# Swapping side chains on a minibinder for a phage minor head protein

The target is a phage minor head protein from Eubacteriales, possibly a single domain of it.

Target sequence: MRRAERIARTELHQARTAAVHASATMTADAGVPMVKVWSAAHDERTRVAHAEADGQTRPVDEPFEVGGELLRYPGDRANGSAKNTIQCRCTATYVEDEIG

Starting binder sequence: NLSEKEKLELLKSEIMAEIESNDFGIYMRLAVRILKEKKDKEKLFEILDTAFSEVLELEYPDVSEELIDKAIEEVVDEIFEQ

Predicted starting complex, target first:
């Protein structure tokens, strides 16, 4: 696989993950109670700390705690170090808050 | 060599498919239901634009921002017609 193609797929994943978090945040602000769940990719490139975070559940407006850092979503480059965010394939799943 | 109309229909179909998916769209279906009840068409457009605009630009680099905005607007209109 060419380096440019690998970078483009990574950019799309990061853009999608950020876009989903932003739109879910707007949805929560509109009165829809939600939580977010860290969903680890579980492939051979998944960092151990990210795999261990699988299933971690937070209010949408609170960060995940992953790899010793506070990340709003997988690949959050504004709040995470490069080692903890670059080429992350994990996702966050946004679901209705059962408690209310 | 898709026409502009064909590109528009492709984009709208992609947006609707994502809204209906379980992986991405669970909160979207909830958002659609609540915002229809509130009659807040503008907020639904803002949410869909935030969710899809940049992603679609990256996925379909030969499609204009104007066409993507139009696709999102038409999806919102169709949602509110039903």

All structures and binding effects described here come from computation rather than measurement.

## Step 1: I26L/Y27Q/I47V

The predicted interaction with the target suffers in the I26L/Y27Q/I47V variant. In the starting binder, Tyr27 lies against the target's Val20, Ser23, Ala24, Met34 and Tyr94 and hydrogen-bonds to Ser23 and the Val20 backbone. Binder Ile47 rests on target Met26 and Thr27, while Ile26 grazes target Tyr94.

The variant cannot be placed reliably. Losing the aromatic ring is a plausible cause, though the swaps are not separated. The starting design remains the parent, the best design so far and the base for the next swap.

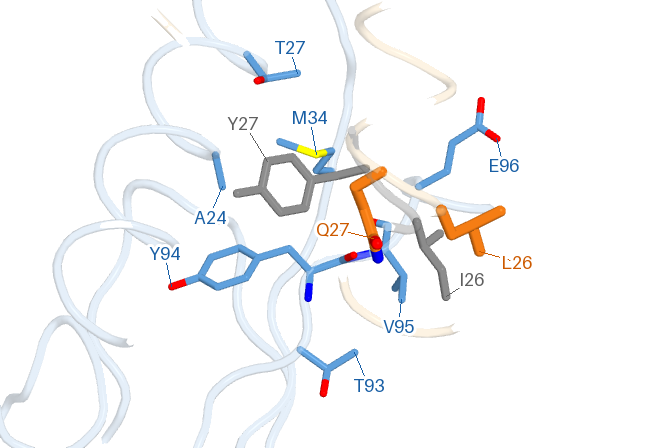
Y27Q and I26L overlaid on the parent's pose near target Ala24, Met34 and Tyr94, with old side chains gray, new ones orange and target residues blue. Here and below, any dashes link polar atoms that lie close in one sampled model; a bond that most other predictions lack is treated as absent in the text.

## Step 2: D23F

Between the parent and the D23F variant, neither is predicted to be the better binder. Neither aspartate nor phenylalanine keeps a lasting target contact from this position in the binder's second helix. The parent stays.

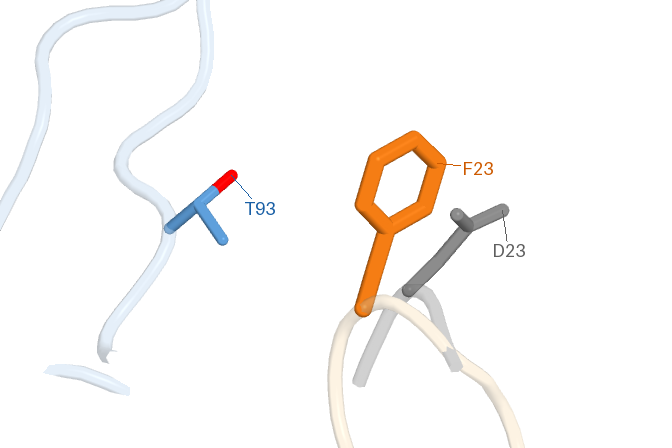
D23F on the binder, with target Thr93.

## Step 3: A51V

For A51V, the predicted consequence is much worse binding. Ala51, in the binder's third helix, only brushes target Ala19 and Ser23, and with valine no dependable binding arrangement emerges. Valine branches right beside the backbone, which may suit this helical site poorly. The swap is dropped.

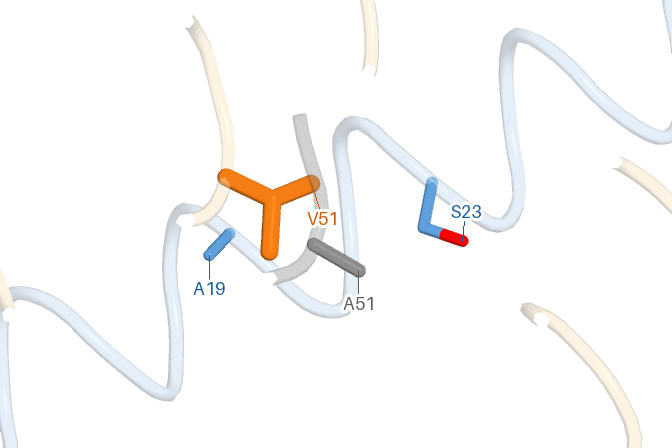
A51V on the binder, with target Ala19 and Ser23.

## Step 4: F24M

With F24M, the binder is predicted to hold the target more tightly. Both side chains lean on target Val20 from the second helix, and binder Ile47 loses its contact with target Thr27. Flexible methionine may settle more easily than a rigid ring, but the contacts show no clear reason for the gain. This variant becomes the parent.

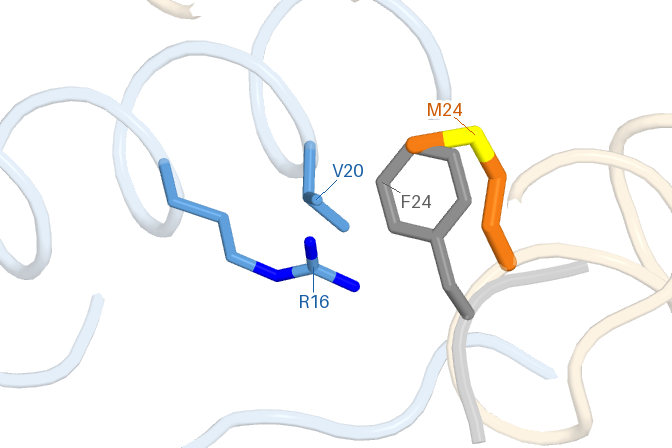
F24M on the binder, with target Arg16 and Val20.

## Step 5: E46Q

The model suggests that E46Q leaves affinity about where it was. Glutamate and glutamine alike only skim target Met26 from the binder's third helix, so the negative charge seems to matter little. The swap is not kept.

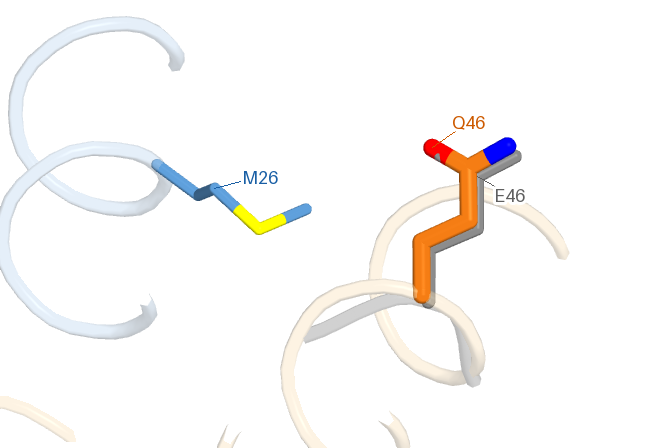
E46Q on the binder, with target Met26.

## Step 6: T50L/A51T/E59M

Our model estimates that T50L/A51T/E59M diminishes binding. In the binder's third helix, Leu50 keeps threonine's contacts with target Ala22, Ser23 and Met26, Met59 stays on target Leu12, and Thr51 adds a hydrogen bond to target Ser23.

Elsewhere, binder Lys43 and Ile47 pick up target Met26 and Thr27, but binder Tyr27, Ala31 and Val55 lose their packing against target Ser23, Thr27 and Ala15, respectively. A new hydrogen bond apparently need not pay for a shifted fit. The parent stays.

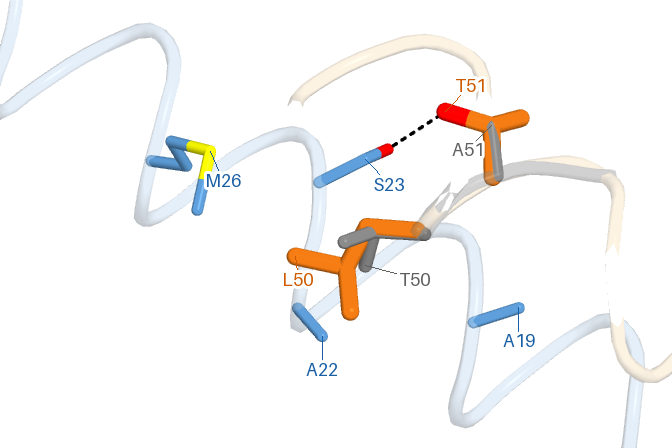
T50L and A51T on the binder, with target Ala19, Ala22, Ser23 and Met26.

## Step 7: E18V/M24R/Y27L

The modelled interaction suffers badly with E18V/M24R/Y27L. In the parent, Glu18 of the first helix has no stable partner, Met24 meets target Val20, and Tyr27 supplies broad packing and its bond to target Ser23. The variant finds no convincing position on the target. Removing the ring and putting a charge beside a nonpolar residue could both contribute. All three swaps are discarded.

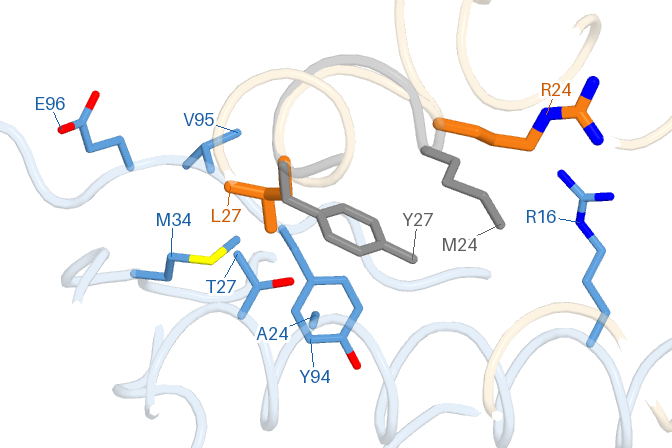
Y27L and M24R overlaid on the parent's pose, near target Arg16, Ala24, Met34 and Tyr94.

## Step 8: E18D/E46Q/I47V

Of the parent and the E18D/E46Q/I47V variant, the better predicted binder is the parent, which is retained. Binder Asp18 gains a salt bridge to target Arg16, but Val47 only grazes target Ser23, Met26 and Thr27, whereas Ile47 sits firmly on Met26. Since E46Q alone changes little, the shorter side chain at 47 is a reasonable suspect, although E18D cannot be cleared.

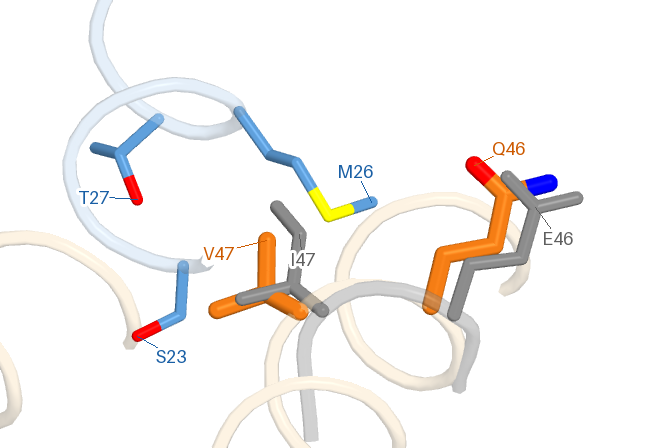
I47V and E46Q on the binder, with target Ser23, Met26 and Thr27.

## Step 9: A51W

The computed effect of A51W is a steep fall in binding. Alanine's light contact with target Ala19 and Ser23 gives way to a complex too uncertain to interpret. Tryptophan's large, rigid rings probably cannot fit against the target helix here. The parent keeps alanine.

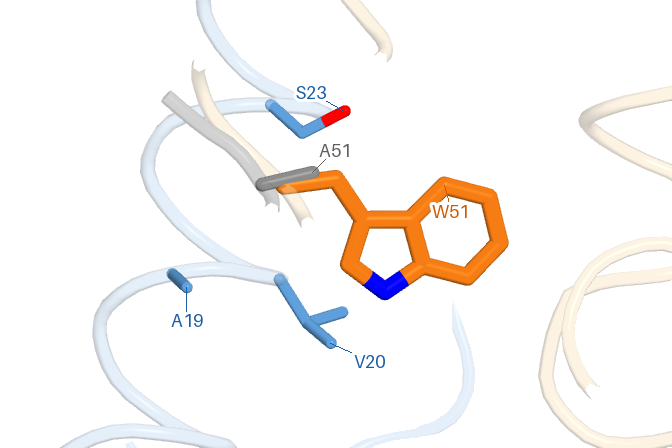
A51W on the binder, with target Ala19, Val20 and Ser23.

## Step 10: S21A/I34L/E46K

With S21A/I34L/E46K, the binder is expected to grip the target more tightly. In its second helix, Ile34 reaches only target Val32, while Leu34 also covers Ala30 and Gly31, where a target helix runs into a loop. Binder loop position 21 still has no steady partner, and position 46 still just skims target Met26. Leucine's wider coverage may explain the gain, but it is not tested alone. All three swaps enter the parent.

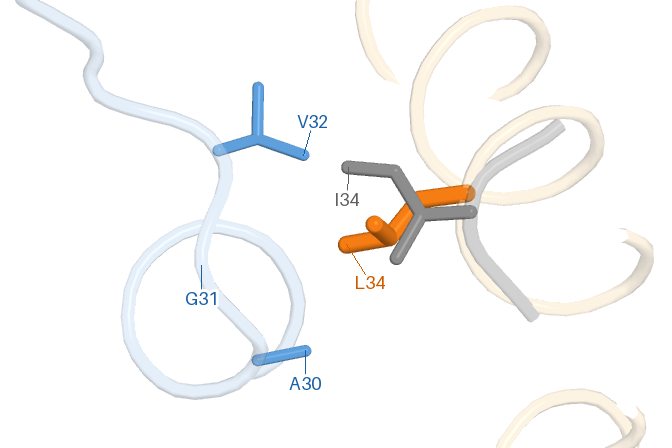
I34L on the binder, with target Ala30, Gly31 and Val32.

## Step 11: F80M

The model suggests that F80M leaves affinity lower than before. Neither residue engages the target from the binder's fourth helix, so contacts do not explain the loss. Phenylalanine may support the binder's own fold, and it is retained.

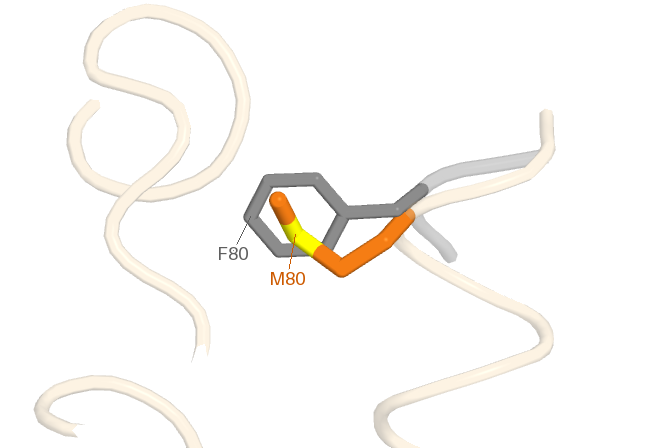
F80M on the binder, with no target residue close enough to draw.

## Step 12: A51M

Our model estimates that A51M boosts binding. Where alanine hardly reaches the target, Met51 nestles against its Ala19 and Val20, and binder Glu59 gains contact with target Leu12. An unbranched, flexible chain can plausibly reach this nonpolar patch without the crowding that valine, threonine or tryptophan may cause. The variant becomes the parent.

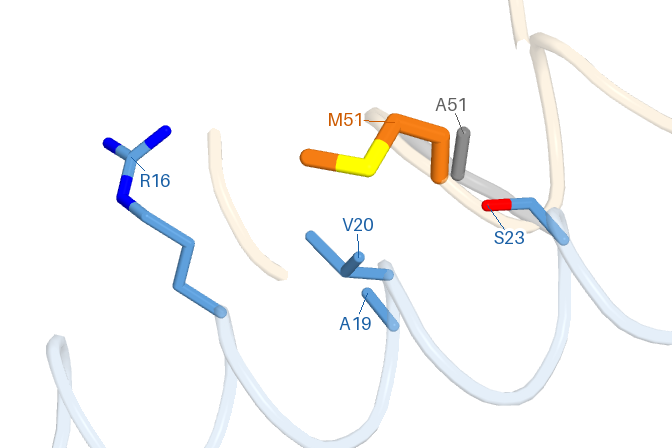
A51M on the binder, with target Arg16, Ala19, Val20 and Ser23.

## Step 13: L58F

The predicted interaction suffers severely in the L58F variant. Leu58, in the binder's third helix, lies against target Leu12, and with phenylalanine the binder has no reliable placement. Both side chains are hydrophobic, so size or shape is the likelier problem. Leucine stays.

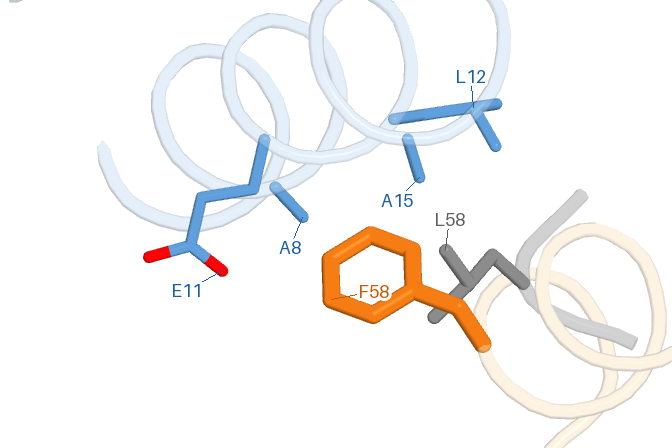
L58F on the binder, with target Ala8, Glu11, Leu12 and Ala15.

## Step 14: A31N

Of the parent and the A31N variant, the parent is by far the better predicted binder. Its Ala31, in the second helix, sits against target Thr27, while the variant cannot be positioned with confidence. A larger, polar amide may be hard to bury where the helices approach closely. The swap is dropped.

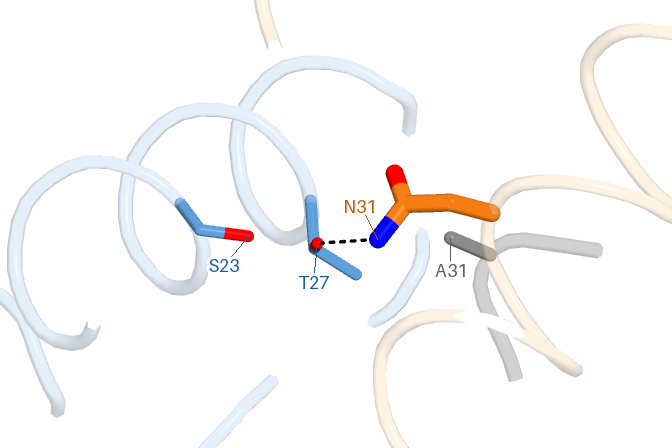
A31N on the binder, with target Ser23 and Thr27.

## Step 15: Y27F

For Y27F, the predicted result is weaker binding. Phenylalanine keeps the ring's packing partners and adds target Thr27, but lacks the hydroxyl that bonds to target Ser23. Binder Met51 gains contact with that serine, and binder Glu59 loses target Leu12. The hydrogen bond seems to be worth more than the added packing, and tyrosine stays.

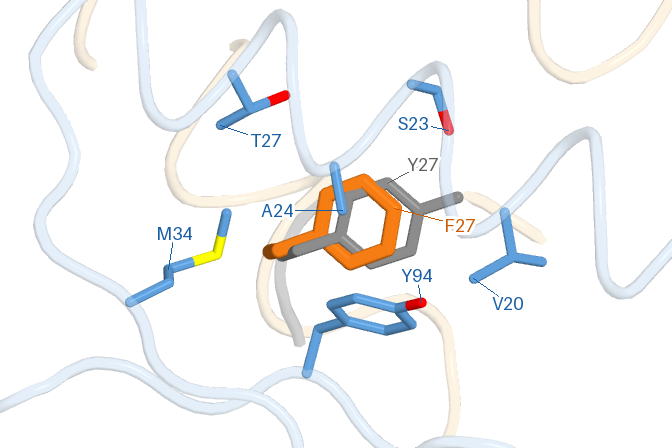
Y27F on the binder, with target Val20, Ser23, Ala24, Thr27, Met34 and Tyr94.

## Step 16: D23F

With D23F, the current parent is predicted to bind far less tightly. Binder Asp23 now brushes target Thr93, whereas Phe23 holds no lasting contact, and binder Met24 and Val55 gain target Val20 and Ala15. These changes do not explain so large a loss. The swap is rejected, and its neutral result in step 2 shows that an outcome can depend on the parent.

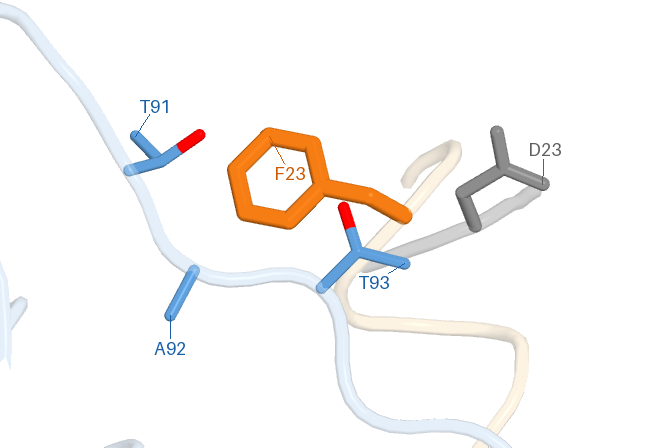
D23F on the binder, with target Thr91, Ala92 and Thr93.

## Step 17: M24A

The model suggests that M24A leaves affinity roughly unchanged. In this parent, Met24 only grazes the target strand at Thr91, Ala92 and Thr93, so alanine, which makes no steady contact, probably gives up little. The parent stays.

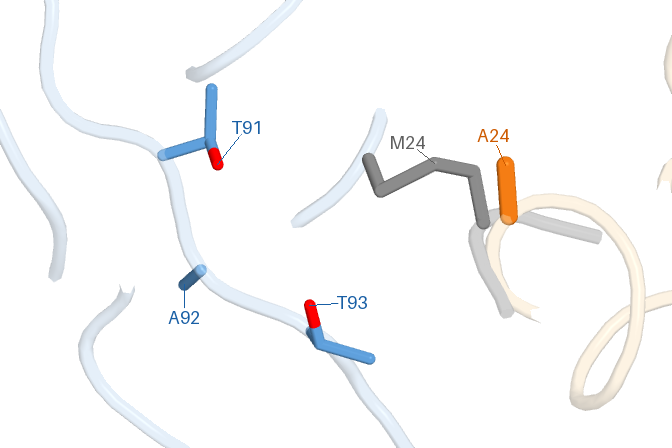
M24A on the binder, with target Thr91, Ala92 and Thr93.

## The resulting design and what the target favors

The best design is the step 12 variant, carrying S21A/F24M/I34L/E46K/A51M. It is predicted to bind far better than the start, through a confidently modelled interface.

Final binder sequence: NLSEKEKLELLKSEIMAEIEANDMGIYMRLAVRLLKEKKDKEKLFKILDTMFSEVLELEYPDVSEELIDKAIEEVVDEIFEQ

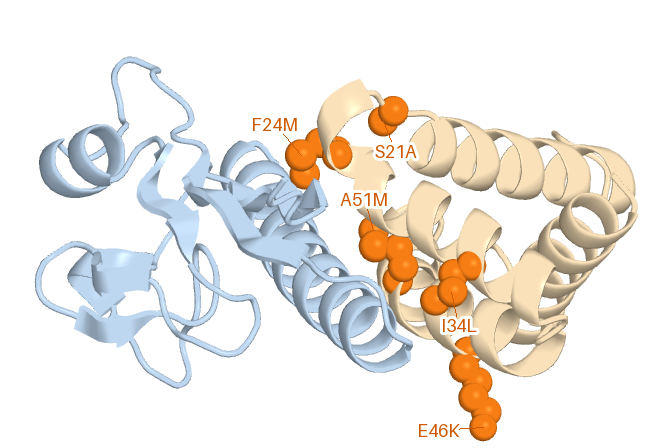
The final complex, with the target pale blue, the binder pale orange and side chains that differ from the start as orange spheres.

The predictions favor a largely nonpolar face built from the binder's second and third helices. On the second, they favor tyrosine at 27 for both ring and hydroxyl, a small residue at 31 against target Thr27, and probably leucine at 34 against the target loop. On the third, they favor flexible methionine at 51 over target Ala19 and Val20 and leucine at 58 against target Leu12, with Ile47 and Thr50 covering target Met26.

Polar contacts border this face, though none is tested alone. Binder Glu18 and Glu59 pair with target Arg16, binder Arg33 pairs with target Glu96, and binder Lys38 bonds to the backbone of target Ala30. Binder positions 24 and 46 appear fairly tolerant.

The predictions argue against replacing the binder's Tyr27, placing an amide at 31, using β-branched or very bulky residues at 51, or putting phenylalanine at 58. They also favor keeping Asp23 and Phe80, even though these binder residues make little or no contact with the target.